User: The target is an SLH domain-containing protein from Bacillota.

Target sequence: MTRLEIAKLLAYIANEMGMNISEFEIVNYNDIEQVAENEKPYIYIAADKGFIKGDGLNFKPFDYCTYQEAYIILYRFYNSL

Starting nanobody, numbered sequentially: EVQLVESGGGLVQTGDSLRLSCAASGSTFGIDFMAWFRQAPGKQRELVARVFKDGKLKYADFAKVRFTISRDTAKQTVYLQMSSLRPEDTAVYYCAVLKSLTFYWGQGTQVTVSS

A model of the two together, with the target as the first chain:
């Protein structure tokens, strides 16, 4: 799964679990211009809630997650619930 | 499911004021926030201001002093009052709505500020 795909999945799960994900900071990463506008909220939510961290400039939405990165993302997600 | 129509853009001079309007129609229940974004040529679309369903307002730093967002809930209309306009405010201004984890966008209205 790409980082964008995981962000989308976690946003849906967080919403179903009752987290308030409608209030989030919007950060323009340098590398999200090619992301569809209707998918950018998943990036903003993931970064704001701390599920998936960018490096301050880039989010890397189309990179595939390594197994190790997916574990860290799921650990962060679990601790944000 | 949500349709957005912006209006009020145009050509103005530095120092002028302009009021943008955005009417929402369709499935407008459950809107989390309404917002204004802008996009200058060659740049990413950037947030200007938001109004949340509870009435809370948030502004980008560049907009805090010169711009005011407001909402008429009965008309499902959001406004952006822009004052002391500068050439760097030249952009296409987009209305946006967040509903059910989805952004809905208008077609945009051009604002051009001449020196």
């Amino acid at each position: 799964m790409t980082r964008l795909e995981i962000a989308k999945l976690l946003a849906y799960i967080a919403n179903e679990m009752g987290m308030n994900i409608s209030e989030f900071e919007i950060v323009n990463y340098n590398d999200i211009e090619q992301v569809a506008e209707n998918e950018k909220p998943y990036i903003y939510i993931a970064a704001d809630k701390g599920f998936i961290k960018g490096d301050g400039l880039n989010f890397k939405p189309f990179d595939y997650c390594t197994y190790q990165e997916a574990y860290i993302i799921l650990y962060r997600f679990y601790n944000s619930l | 499911e949500v349709q957005l129509v912006e209006s009020g853009g145009g050509l103005v001079q530095t120092g002028d004021s302009l009021r943008l309007s955005c009417a929402a129609s369709g499935s407008t229940f459950g809107i989390d926030f309404m917002a204004w974004f802008r996009q200058a040529p060659g740049k990413q679309r950037e947030l200007v201001a938001r109004v949340f369903k509870d009435g809370k307002l948030k502004y980008a730093d560049f907009a805090k002093v010169r711009f005011t967002i407001s909402r008429d809930t009965a008309k499902q209309t959001v406004y952006l009052q822009m004052s002391s306009l500068r050439p760097e405010d030249t952009a296409v201004y987009y209305c946006a709505v967040l509903k059910s984890l989805t952004f809905y966008w208008g077609q945009g209205t051009q604002v051009t500020v001449s020196s």

Advisor: All structures and outcomes here are computed predictions, untested by experiment.

User: The binder's F103, in CDR3, packs against target P41 and Y44. How does F103Y change binding?

Advisor: It sharply erodes predicted binding, leaving no reliable pose. The added hydroxyl may be hard to accommodate against this largely nonpolar helical surface. The starting design remains the parent.

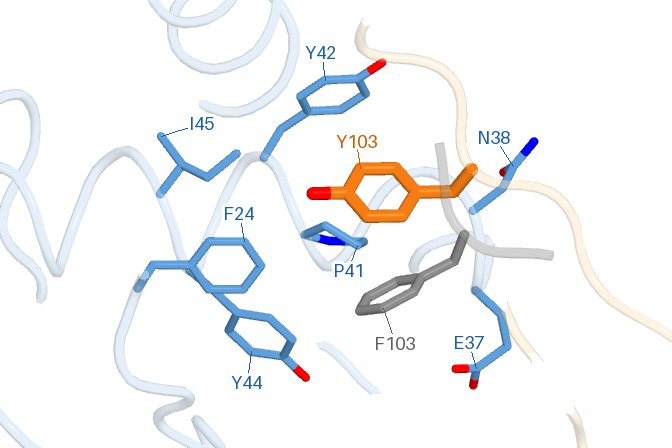
F103Y near target P41 and Y44, with the old side chain gray, the new one orange and target residues blue. Each close-up shows one of several predicted models, with close polar atoms joined by dashes; the text counts only contacts that most of the models share.

User: In CDR2, F52 rests against target E23. Does F52N make the association less stable?

Advisor: Yes, far less stable in the prediction, with no convincing placement. A small amide probably cannot replace the ring's broad contact with the glutamate's carbon chain.

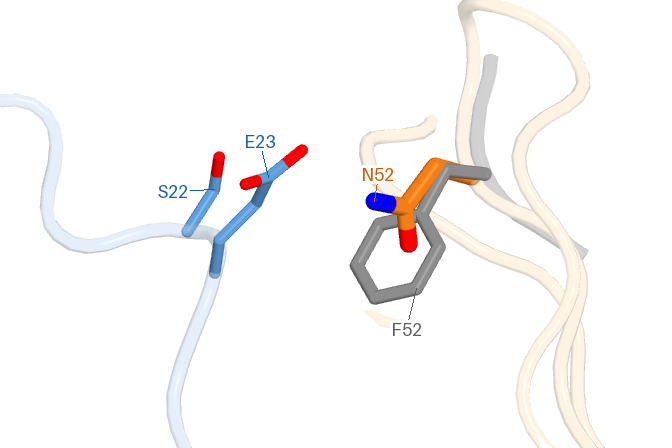
F52N near target S22 and E23, overlaid on the parent's pose.

User: Binder K56 forms a salt bridge with that same E23. Would F52L/K56I tighten or loosen the grip?

Advisor: Loosen it greatly, as modelled, and the pose becomes uncertain. Ring and positive charge disappear together, so either loss could be responsible.

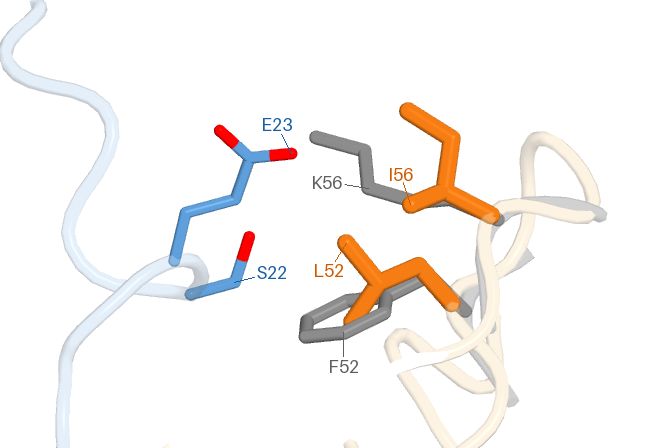
F52L/K56I near target S22 and E23.

User: D32, in CDR1, touches target S22. Verdict on D32Y?

Advisor: Strongly detrimental to predicted binding, with no dependable pose. A bulky ring may fit poorly where a short, polar side chain meets the target's loop.

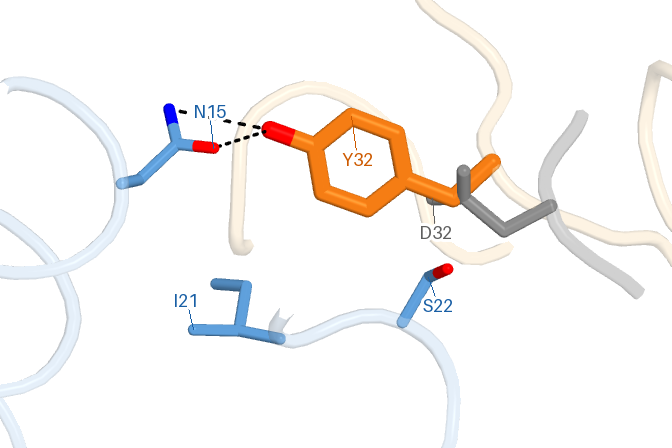
D32Y near target N15, I21 and S22.

User: Binder F33 lies against target F24, and F52 against target E23. What does F33S/F52N do to binding?

Advisor: Predicted binding falls steeply, and no clear pose emerges. F52N already does that alone, so this step says little about serine at 33.

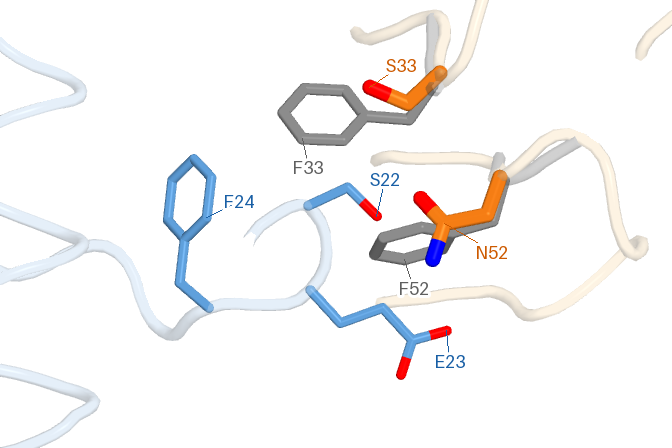
F33S/F52N near target S22, E23 and F24, overlaid on the parent's pose.

User: F29, in CDR1, has no steady target contact, while F103 meets target P41 and Y44. Does F29S/F103I destabilize the association?

Advisor: No, the predicted association becomes more stable, and this is the new parent. I103 packs against target N38 and P41, while S29 makes no lasting contact. Binder L101 gains contact with target N15 and a backbone hydrogen bond to Y42, and binder W105 hydrogen-bonds to N38, though binder L98 leaves P41. A smaller hydrophobe may let CDR3 settle against the helices, but neither mutation is isolated.

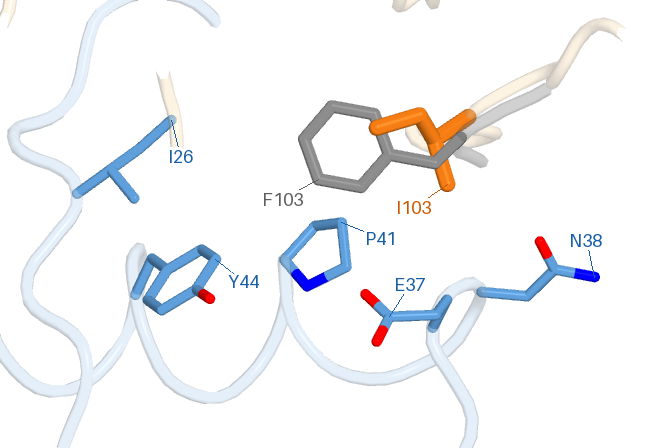
F103I near target N38, P41 and Y44.

User: Binder F52 and K56 engage target E23. L101, in CDR3, contacts target Y12, N15, I21 and Y42. Would F52L/K56Y/L101E tighten or loosen the grip?

Advisor: The computed grip is much looser, with no trustworthy pose. The mutations remove the salt bridge and put a charge into a mostly hydrophobic patch, either of which could be costly.

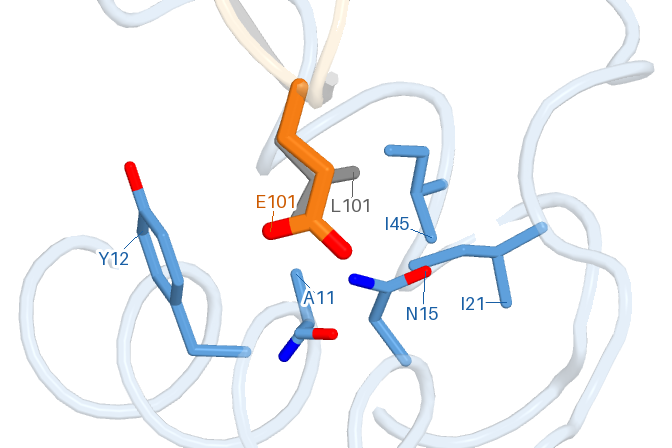
L101E near target A11, Y12, N15 and I21, overlaid on the parent's pose.

User: Binder F52 touches target E23, L98 in CDR3 touches F24, and I103 touches N38 and P41. Verdict on F52D/L98F/I103Y?

Advisor: Highly detrimental in the prediction, which settles on no pose. Aspartate may repel E23, and tyrosine at 103 is already unfavorable in the starting design. The effect of L98F cannot be separated out.

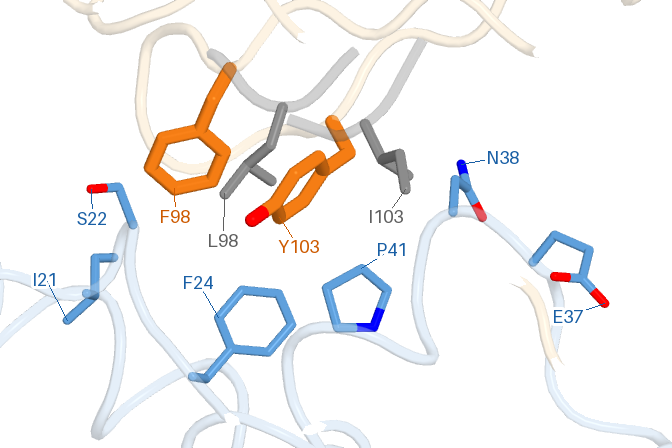
L98F/I103Y near target F24, N38 and P41.

User: Binder D32 still touches target S22. How does D32L affect binding?

Advisor: It badly erodes predicted binding, and the placement becomes unreliable. With tyrosine also disfavored, the position may need something small or polar, though the S22 contact alone does not explain such a loss.

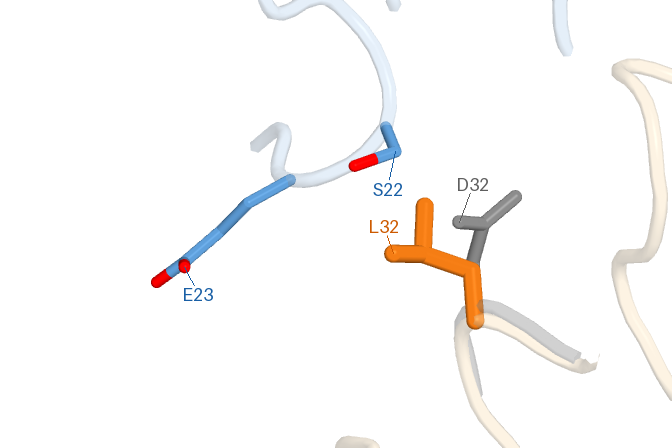
D32L near target S22 and E23, overlaid on the parent's pose.

User: Binder F33 packs against target F24. Does F33Y make the association less stable?

Advisor: Yes, much less stable as modelled, without a credible pose. The ring survives, so the likely problem is a hydroxyl lacking room or a hydrogen-bond partner.

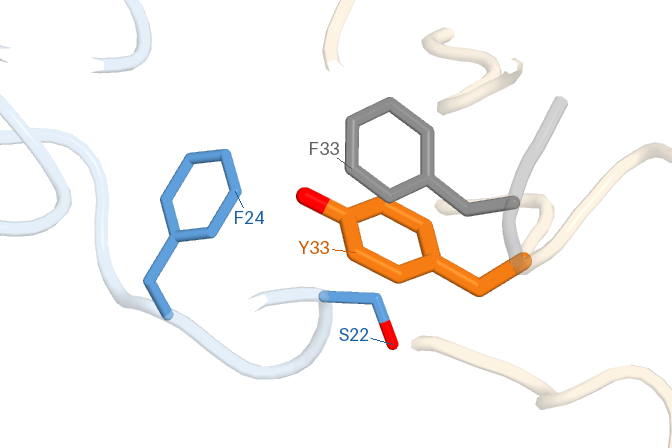
F33Y near target S22 and F24.

User: Binder L98 also leans on target F24. Would L98R tighten or loosen the grip?

Advisor: Loosen it considerably, the prediction says, with no definite pose. Although the target is acidic nearby, this spot faces an aromatic ring, where burying a long, charged side chain is probably expensive.

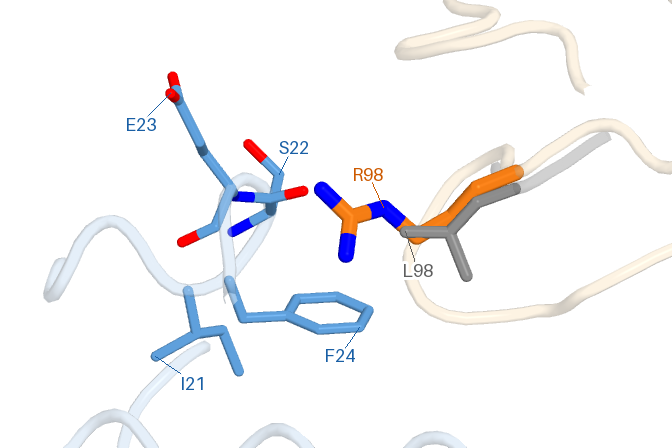
L98R near target S22, E23 and F24, overlaid on the parent's pose.

User: Binder K56 pairs with target E23, and L98 contacts target F24. Verdict on K56T/L98I?

Advisor: Very detrimental to expected binding, and the pose is unresolved. Threonine cannot form the salt bridge, and isoleucine's branching near the backbone may fit poorly against F24. Their shares are unknown.

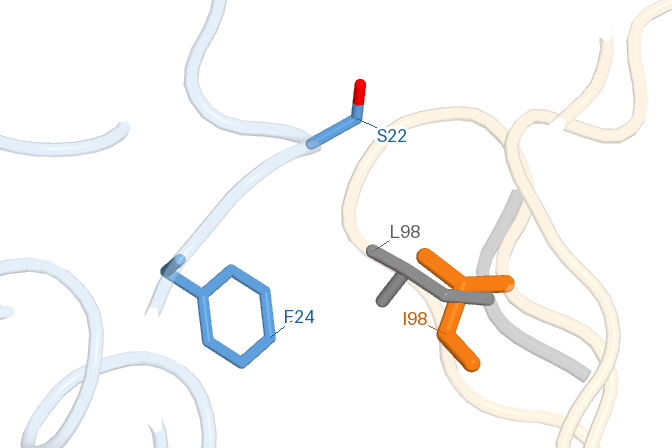
L98I near target S22 and F24.

User: Binder L101 packs against target Y12, N15 and I21, and its backbone hydrogen-bonds to Y42. How does L101I change binding?

Advisor: It boosts predicted binding and becomes the parent. I101 keeps that packing and adds target A11, while packing against Y42 replaces the hydrogen bond. Binder S100 now hydrogen-bonds to target N15, and framework F37 and Q44 touch target I26 and N28, respectively. The reshaped hydrophobe seems to fit this patch more snugly.

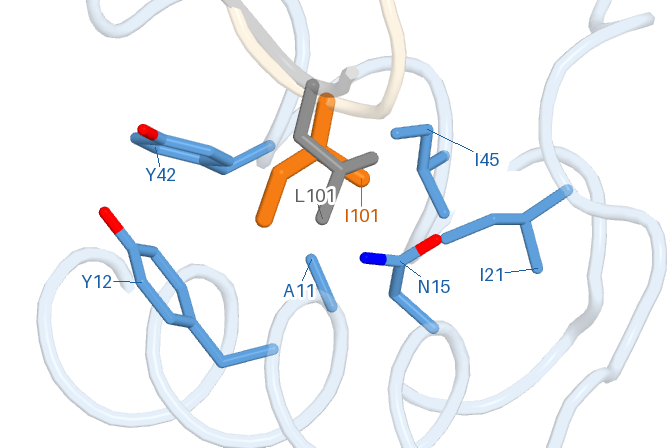
L101I near target A11, Y12, N15, I21 and Y42.

User: Binder I101 occupies that patch, and F52 rests on target E23. Does F52H/I101E destabilize the association?

Advisor: Yes, the predicted association is far less stable, with no firm pose. Glutamate likely suits the hydrophobic patch poorly, and histidine is more polar than phenylalanine. Either could contribute.

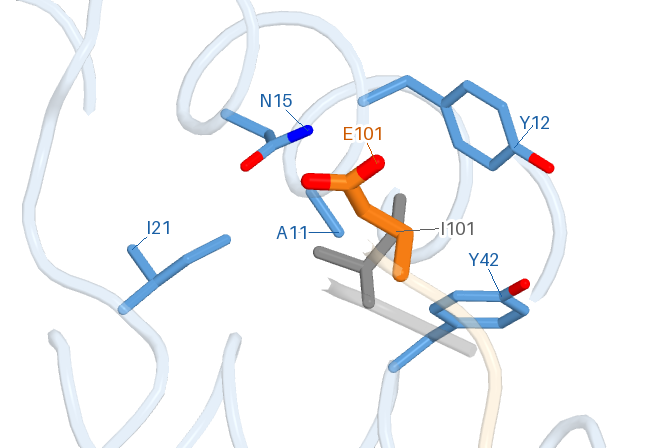
I101E near target A11, Y12, I21 and Y42, overlaid on the parent's pose.

User: R50, in CDR2, hydrogen-bonds to the backbone of target F24 and packs against I26. Binder S100 bonds to target N15, beside I101 in its patch. Would R50L/S100G/I101P tighten or loosen the grip?

Advisor: Loosen it drastically, as computed, and the binder adopts a different pose. L50 grazes target I13, and G100 brushes Y67, A70 and L74. P101 packs against target C65, Y67 and A70, with a backbone hydrogen bond to M1. Losing both side-chain hydrogen bonds while reshaping CDR3 plausibly undoes the original fit.

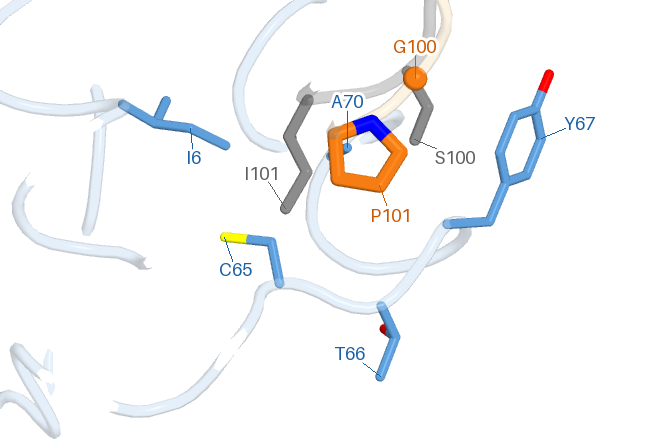
S100G/I101P near target C65, Y67 and A70, with the parent overlaid on the new pose.

User: Binder L98 now touches target S22 and F24, and S100 bonds to target N15. Verdict on L98I/S100L?

Advisor: Severely detrimental in the model, which finds no reliable placement. Both variants carrying I98 fare badly, which casts suspicion on it, but neither isolates it. Leucine at 100 also gives up a hydrogen bond and may be too greasy there.

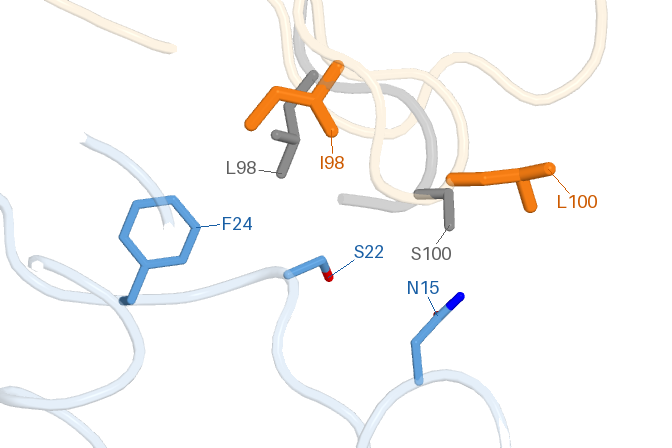
L98I/S100L near target N15, S22 and F24, overlaid on the parent's pose.

User: Binder L98 and S100 have those same contacts, and I101 meets target A11, Y12, N15, I21 and Y42. What does L98F/S100R/I101L do to binding?

Advisor: It improves predicted binding and is carried forward as the parent. F98 packs against target F24 and P41. L101 retains A11, Y12, N15 and I21 and regains its backbone hydrogen bond to Y42. R100 has no persistent contact, so the serine's bond is dispensable here, and binder F37 leaves target I26. The larger ring may usefully span F24 and P41, but credit belongs to the combination.

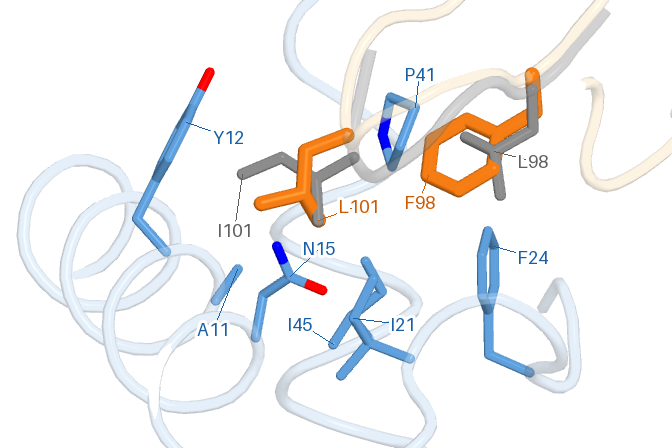
L98F/I101L near target Y12, I21, F24 and P41.

User: Binder F33 still packs against target F24. Does F33V make the association less stable?

Advisor: Yes, predicted stability drops sharply, and no pose is convincing. Valine is probably too short to replace the ring. Given the tyrosine result, the site seems sensitive to both size and polarity.

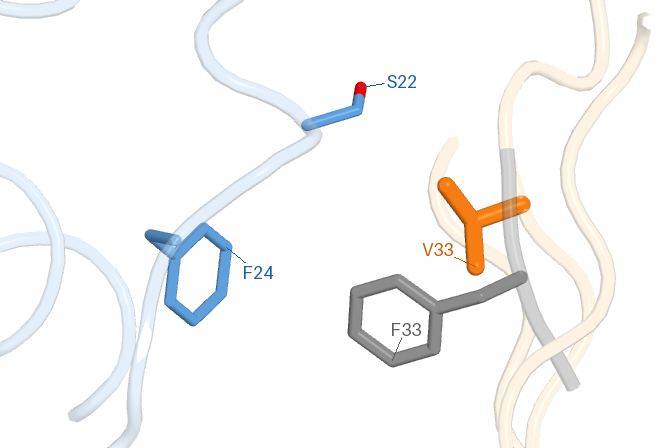
F33V near target S22 and F24.

User: Which design comes out best overall?

Advisor: The parent from the L98F/S100R/I101L step, which differs from the start by F29S/L98F/S100R/F103I. It is predicted to bind far better than the start, with a confidently modelled interface.

Its sequence: EVQLVESGGGLVQTGDSLRLSCAASGSTSGIDFMAWFRQAPGKQRELVARVFKDGKLKYADFAKVRFTISRDTAKQTVYLQMSSLRPEDTAVYYCAVFKRLTIYWGQGTQVTVSS

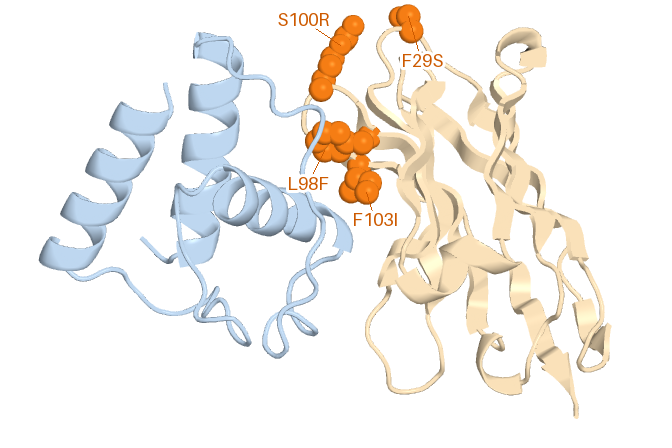
The final complex, with the target pale blue, the binder pale orange and side chains that differ from the start as orange spheres.

User: What does this target want from a binder?

Advisor: The predictions favor hydrophobic side chains fitted closely to the target's helices and adjoining loop. That means phenylalanine at binder 33 against target F24, and phenylalanine or leucine at 98 beside it. Position 101 takes leucine or isoleucine against target A11, Y12, N15 and I21, and 103 takes isoleucine against N38 and P41.

Along the target's loop, they favor keeping binder D32 by S22, F52 and K56 at E23, and R50 at F24 and I26, although K56 and R50 change only in combinations. Binder K58 forms a salt bridge with target E25, and framework Q44, R45, L47 and W105 contact the stretch from target I26 to N38. No step varies those.

They disfavor tyrosine at binder 33 or 103, valine at 33, asparagine at 52, large hydrophobes at 32 and arginine at 98. On weaker evidence from combinations, they also argue against other replacements at 52, isoleucine at 98, and glutamate or proline at 101.